The starting design was a 125-residue nanobody modelled against ribonuclease G from Pasteurellaceae, in a sequence that may represent a single domain of the enzyme.

Target sequence: MLCDECPTCHGRGRVKTVETVCYEIMREIIRVYHLFSSEQFVVYASPAVSEYLINEESHGLLPEVEMFIGKRVKVKTEQFYNQEQFDVVVM

Starting nanobody: QVQLQESGGGLVQAGGSLRLSCAASGRIDSMLLEGWFRKAPGKEREFVAAILRRDGEIYYADSVKGRFAFSRDNAKNTVYLQMNSLKPEDTAVYYCVAQLSYSGGGVSLDDLDYWGQGTQVTVSS

Predicted structure:
Amino acid sequence: MLCDECPTCHGRGRVKTVETVCYEIMREIIRVYHLFSSEQFVVYASPAVSEYLINEESHGLLPEVEMFIGKRVKVKTEQFYNQEQFDVVVM
Amino acid sequence: QVQLQESGGGLVQAGGSLRLSCAASGRIDSMLLEGWFRKAPGKEREFVAAILRRDGEIYYADSVKGRFAFSRDNAKNTVYLQMNSLKPEDTAVYYCVAQLSYSGGGVSLDDLDYWGQGTQVTVSS
């Protein structure tokens, strides 16, 4: 399921699932990796997405991306982000 | 809309020091990262130093660690790069850079980053 009903988004319809947002984050990291000579990545995400990314590290999602790009990815939780909001920072 | 203006570049002897400044103006509340990248002829743009604005963490590239010091004056919305023990390898155009948060989710780094015009640093032997 790519979207859930948004309980706080009056008239806005549906919101992407946590899993869908995580996939989008991984895709964005790989896209950015091709653009810059960088040392690491920082991802800002909602609490739900951040928890999923961190807890899923033992299942290989984030570590697989880190191994592919050869760089570390740090996850930071943003309390006010919507479930769909994220930012990828490269440095 | 963010505008970045660098100053402080120049010619210096190896072992010398320079201090770069970057004044930021406009919609600076959305900045997630503020810092410095450099471009030397024949090389890709490389990260030098930056701050993550939300938590105050400062990062340095390994090649400058211990020699360069980053600082910020919040009242003036200005960041500084104190460059000590300069080497000929530090010769480059230095750019002030800001990476912003987008309200709609997702990030296109080609459009996100605001770059100053650059300031030339030349280190002679």

Residues are numbered sequentially along each chain, without an antibody numbering scheme. All structures and changes in binding were computational predictions, and none was checked by experiment.

The nanobody lay across the target's strands. In CDR1, L32 rested on target Y44, D87 and V89, and L33 on V89 and M91. In CDR2, L52 and Y59 also packed around target M91, as did framework F47, while R54, D55 and E57 formed salt bridges with target E78, K76 and K74. CDR3 hydrogen-bonded along the target's D87 to V90 stretch and placed L109 against target V32 and V90.

## Trial 1: D55A

The CDR2 replacement D55A was predicted to destabilize the complex severely. Binder D55 had formed a salt bridge with target K76, which alanine cannot do, and the variant could not be placed reliably on the target. This suggested that the charge pair helped to anchor the loop. The starting design was kept.

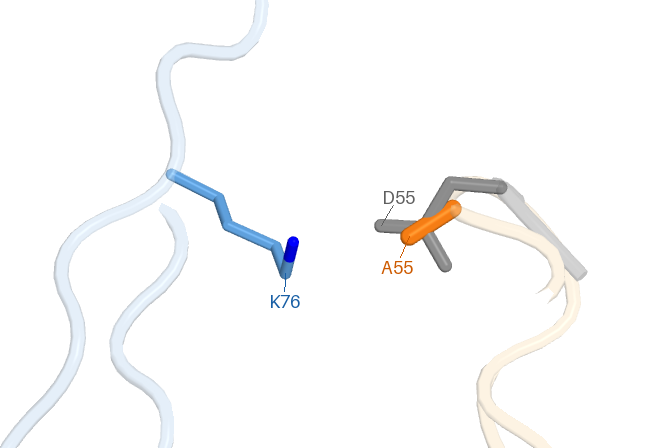
D55A near target K76, with the variant laid onto the earlier pose, the old side chain in gray, the new one in orange and target residues in blue. Each close-up shows one of several predicted models, with close polar atoms joined by dashes; some don't hold up in repeat predictions, and the text doesn't count them.

## Trial 2: L33V

With L33V in CDR1, the modelled interaction became much weaker. Leucine had reached target V89 and M91, whereas the shorter valine reached only V89. Binder L32 also lost V89, Y59 lost its hydrogen bond to target K74, and Q99 shifted its hydrogen bond from the backbone of target V90 to that of V88. A new salt bridge from binder D110 to target R31 did not compensate. The site appeared to need leucine's reach, and L33 was retained.

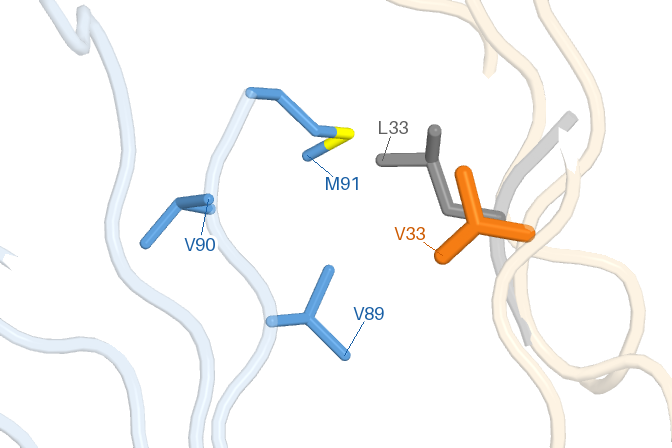
L33V beside target V89, V90 and M91.

## Trial 3: L32A

The CDR1 variant L32A was expected to be a far weaker binder. Leucine had spanned target Y44, D87 and V89, and with alanine no dependable binding arrangement emerged. A methyl group probably left too much of this largely nonpolar surface uncovered. The replacement was dropped.

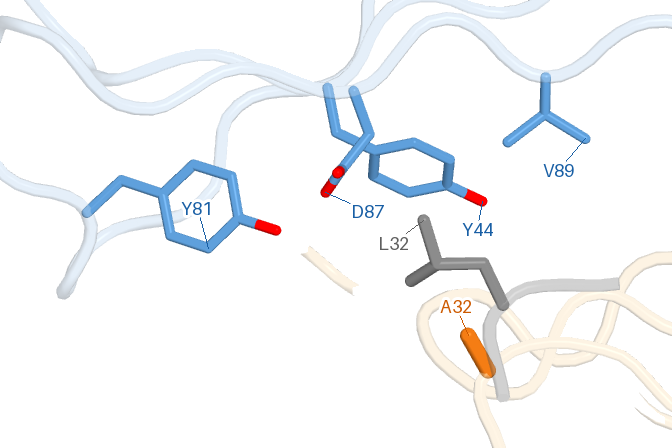
L32A with target Y44, Y81, D87 and V89.

## Trial 4: R54S

R54S, in CDR2, was predicted to impair binding greatly. The arginine had lain against target E78 and Y81, forming a salt bridge with the former and a hydrogen bond with the latter. Serine has neither the length nor the charge for this role, which may explain why the variant's position on the target was uncertain. R54 stayed.

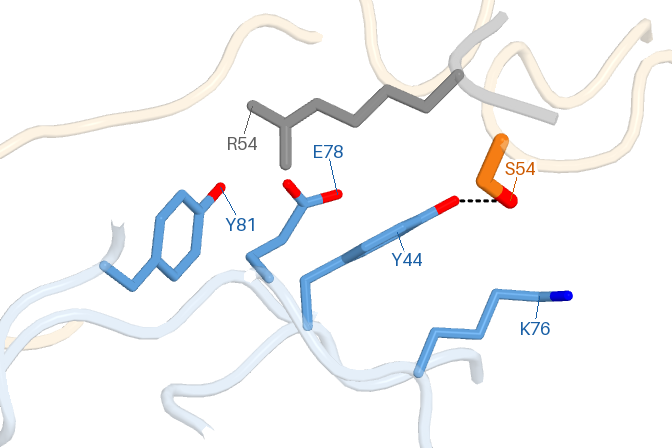
R54S with target Y44, K76, E78 and Y81.

## Trial 5: Y102S

In CDR3, Y102S was predicted to stabilize the complex. The tyrosine had hydrogen-bonded to target D87 only through its backbone. Serine preserved that bond and added a backbone bond to target Q85. In the framework, R45 gained packing on target F36 and a backbone bond with S37, and E46 settled against S37. Removing the ring may have let the nanobody seat more closely. This variant became the best design so far.

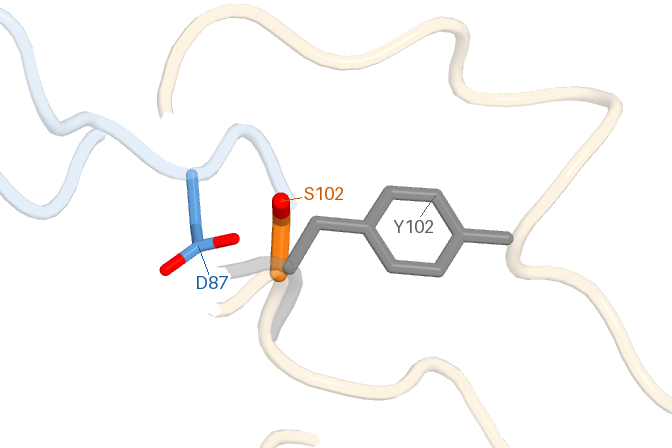
Y102S beside target D87.

## Trial 6: S108R

Adding S108R in CDR3 left the modelled interaction essentially unchanged. Serine's hydrogen bond to target R31 gave way to a close approach of like charges, and framework contacts with target S37 and E39 were lost. The contacts did not explain why this cost so little. The replacement was not carried forward.

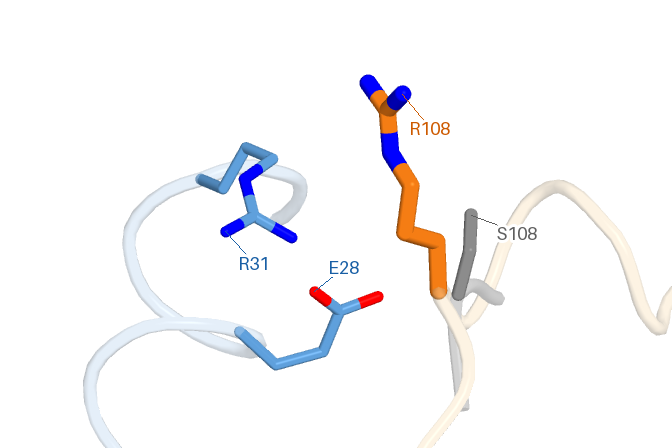
S108R near target E28 and R31.

## Trial 7: D113T

The CDR3 replacement D113T was predicted to be helpful. Neither aspartate nor threonine touched the target consistently, and binder R45, F47 and Y59 lost packing on target F36, E39 and Q40, respectively. An effect on loop shape or overall charge was possible, but the contacts offered no explanation. The design carrying Y102S+D113T became the best so far.

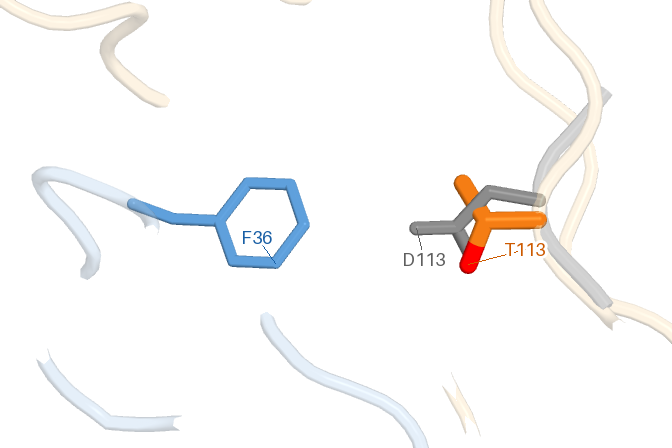
D113T, with target F36 shown.

## Trial 8: L52A

The modelled interaction grew weaker with L52A in CDR2. Leucine had packed against target V42 and M91, while alanine only grazed Y44. Binder L109 gained contact with target V32, but E46 lost S37. Reduced cover of the hydrophobic patch was the likely cause, and leucine was kept.

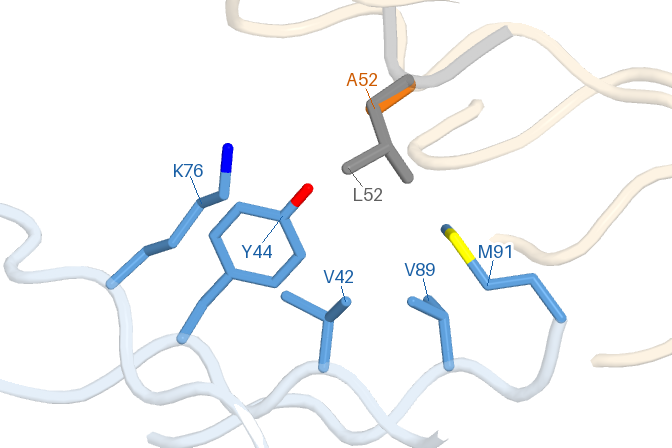
L52A among target V42, Y44, K76, V89 and M91.

## Trial 9: E57Y+S101W+G104T

Together, E57Y in CDR2 and S101W+G104T in CDR3 were predicted to be harmful. Y57 gave up the salt bridge to target K76 and found no lasting contact. W101 lost serine's hydrogen bond to target D87 and only brushed Y81, Q85 and D87, while T104, like glycine, scarcely met Q85. New framework packing on target L35 and F36 came with losses at V42, K74 and V89. Trading polar bonds for poorly engaged rings plausibly hurt, although no single replacement could be blamed. None was adopted.

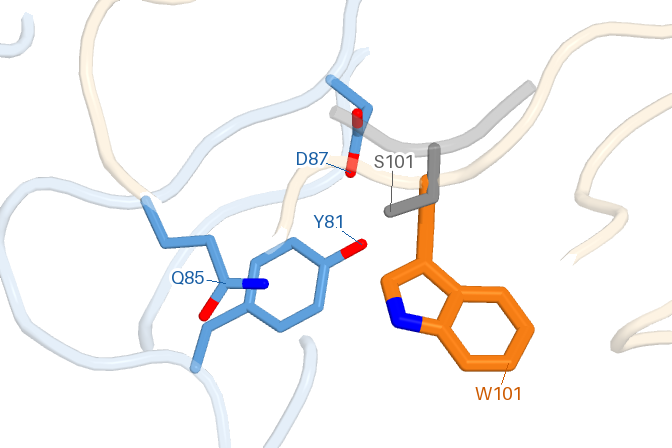
S101W with target Y81, Q85 and D87.

## Trial 10: L32F+L52Q+S102P

L32F+L52Q+S102P, spread over all three CDRs, was predicted to destabilize the complex greatly, and no reliable pose was found. Phenylalanine may have been too bulky against target Y44 and V89, and glutamine too polar for V42 and M91. Proline lacks the amide hydrogen and hydroxyl available to S102, which had been hydrogen-bonding to target F86 and D87. These possible causes could not be separated, and the set was discarded.

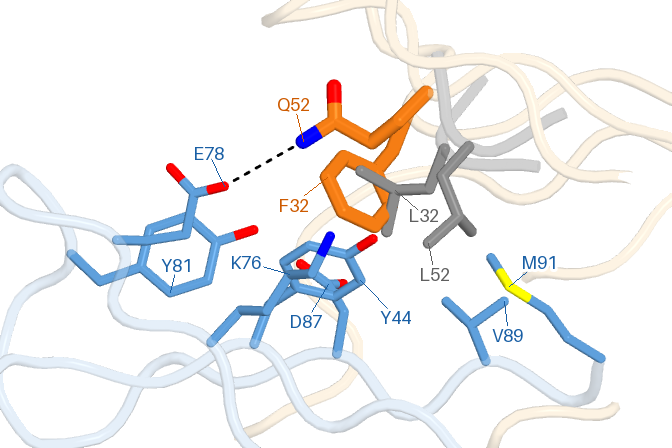
L32F and L52Q with target Y44, K76, E78, Y81, D87, V89 and M91.

## Trial 11: L112R

L112R, in CDR3, was predicted to be harmless but no more than that. Leucine had made no persistent contact, whereas arginine lay against target D87, formed a salt bridge with it and hydrogen-bonded to the V88 backbone. Packing elsewhere was both gained and lost, and binder D62 lost a backbone bond to target E39. These changes may have cancelled out. The best design so far stood.

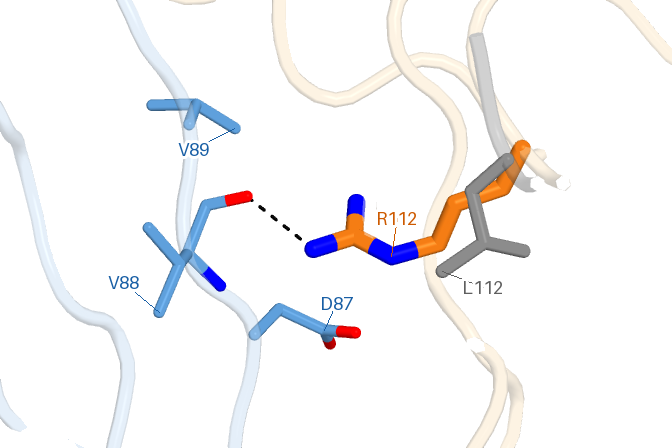
L112R beside target D87, V88 and V89.

## Trial 12: L32M+L33I+L52N

A much weaker binder was expected from L32M+L33I+L52N, in CDR1 and CDR2. M32 kept target Y44 and D87 but lost V89, while I33 still met V89 and M91. N52 exchanged packing on target V42 and M91 for a hydrogen bond to Y44. CDR3 gained hydrogen bonds to target Y81 and Q85, but contacts with K74 and V90 were lost. Polar bonds seemed a poor substitute for hydrophobic fit, though individual effects were unresolved. The leucines remained.

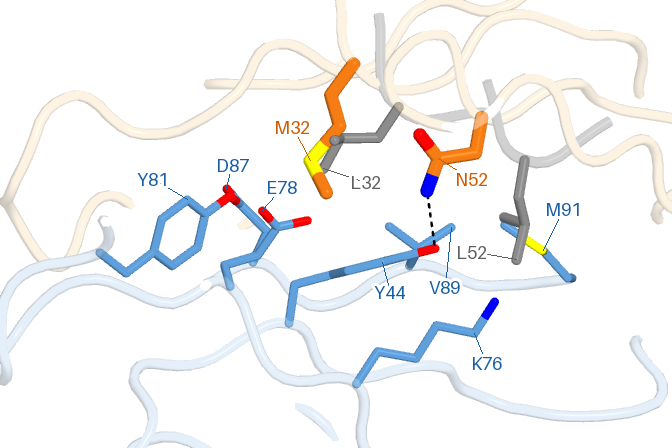
L32M and L52N with target Y44, K76, E78, Y81, D87, V89 and M91.

## Trial 13: S108R

Tried again with D113T present, S108R made no appreciable difference to predicted binding. Serine had only skimmed target E28 and R31. Arginine packed against R31 but brought a like charge close to it, so contact and repulsion may have balanced. It was not adopted in this trial.

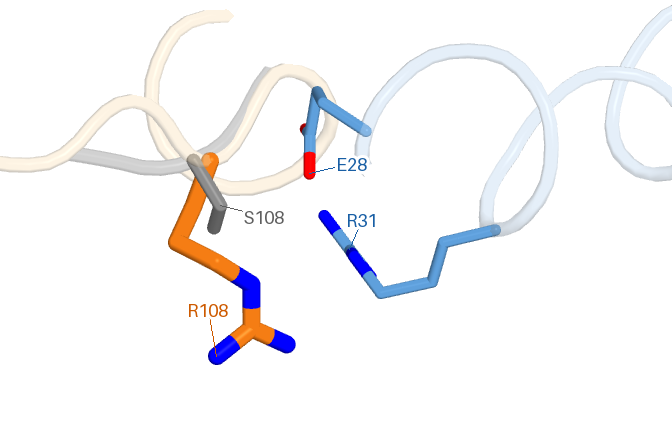
S108R alongside target E28 and R31.

## Trial 14: S103L+S108R+L112R

The CDR3 combination S103L+S108R+L112R was predicted to improve binding. L103 lightly touched target Q85 and D87, where serine had grazed only Q85. R108 again lay against target R31, and R112 bonded to the V88 backbone without the D87 salt bridge. Binder F47 and Y59 regained packing on target E39 and Q40. Each arginine alone had been neutral, and S103L was never tried alone, so the gain could have come from the leucine or from the combination. All three entered the best design so far.

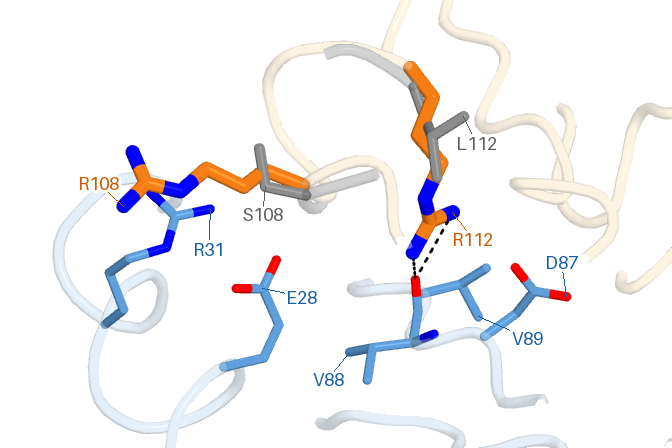
S108R and L112R with target E28, R31, D87, V88 and V89.

## Trial 15: L109V

With L109V in CDR3, the modelled interaction was about as strong as before. Valine kept the backbone hydrogen bond to target E28 and the packing on V90, and exchanged V88 for V32. Binder R108 gained contact with target E28, while Q99 lost its packing on V89. The site appeared to accept either aliphatic residue, and leucine was retained.

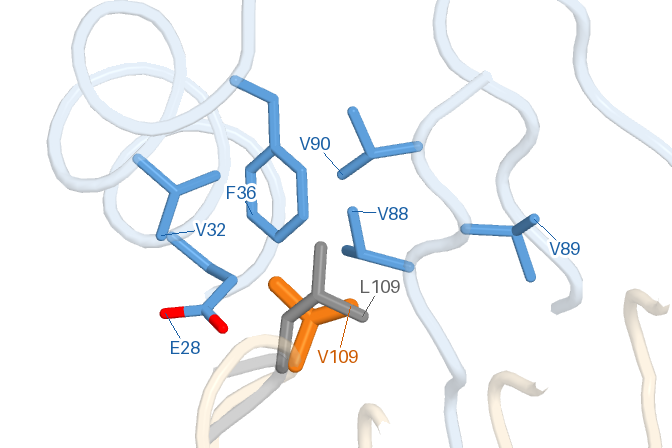
L109V among target E28, V32, F36, V88, V89 and V90.

## Trial 16: L33F+G104A+D110R

L33F in CDR1, with G104A+D110R in CDR3, was predicted to be very harmful. F33 still contacted target V89 and M91, but binder F47, L52 and Y59 lost packing on target E39, K76 and Q40, perhaps displaced by the ring. A104 lost glycine's faint contact with target Q85. R110 escaped the like-charge pairing with target E28 but forfeited the salt bridge to R31. New CDR3 bonds to target F86 and D87 did not compensate. The loss could not be assigned to one replacement, and none was kept.

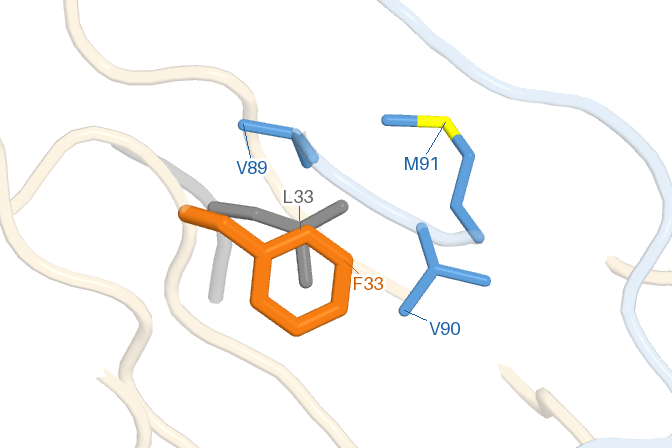
L33F against target V89, V90 and M91.

## The final design and the target's preferences

The best design overall came from trial 14 and carried Y102S+S103L+S108R+L112R+D113T, all in CDR3. Its interface was modelled with confidence, and it was expected to be a far stronger binder than the start.

Final nanobody: QVQLQESGGGLVQAGGSLRLSCAASGRIDSMLLEGWFRKAPGKEREFVAAILRRDGEIYYADSVKGRFAFSRDNAKNTVYLQMNSLKPEDTAVYYCVAQLSSLGGGVRLDDRTYWGQGTQVTVSS

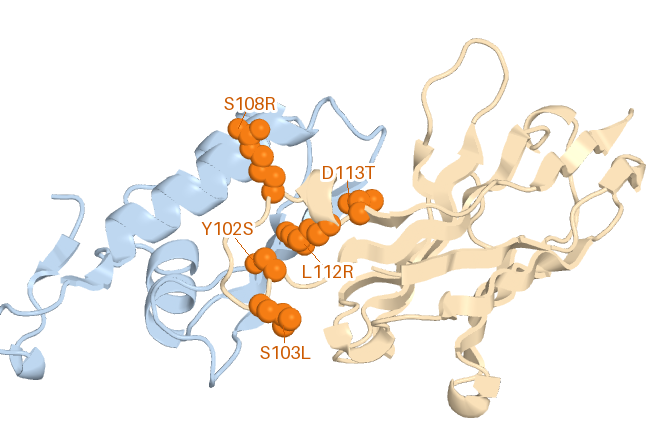
The whole final complex, with the target in pale blue, the binder in pale orange and side chains that differ from the start as orange spheres.

The predictions favored leucine at binder positions 32, 33 and 52, covering target V42, Y44, V89 and M91. Shortening any of them was unfavorable, as was every combination that placed another residue there. Beside this patch, they favored complementary charges, with binder R54 facing target E78 and Y81, and D55 facing K76. Keeping E57 against target K76 and D110 against R31 was also consistent with the results, although these were changed only in combinations.

In CDR3, the predictions favored serine over tyrosine at 102, within a loop that hydrogen-bonded along target D87 to V90, and threonine over aspartate at 113, for reasons the contacts did not reveal. Position 109 accepted leucine or valine against target V90, while arginines at 108 and 112 were part of a predicted gain only when combined with L103. Overall, the predictions favored adjusting CDR3 while avoiding any loss of hydrophobic fit or charge pairing in CDR1 and CDR2.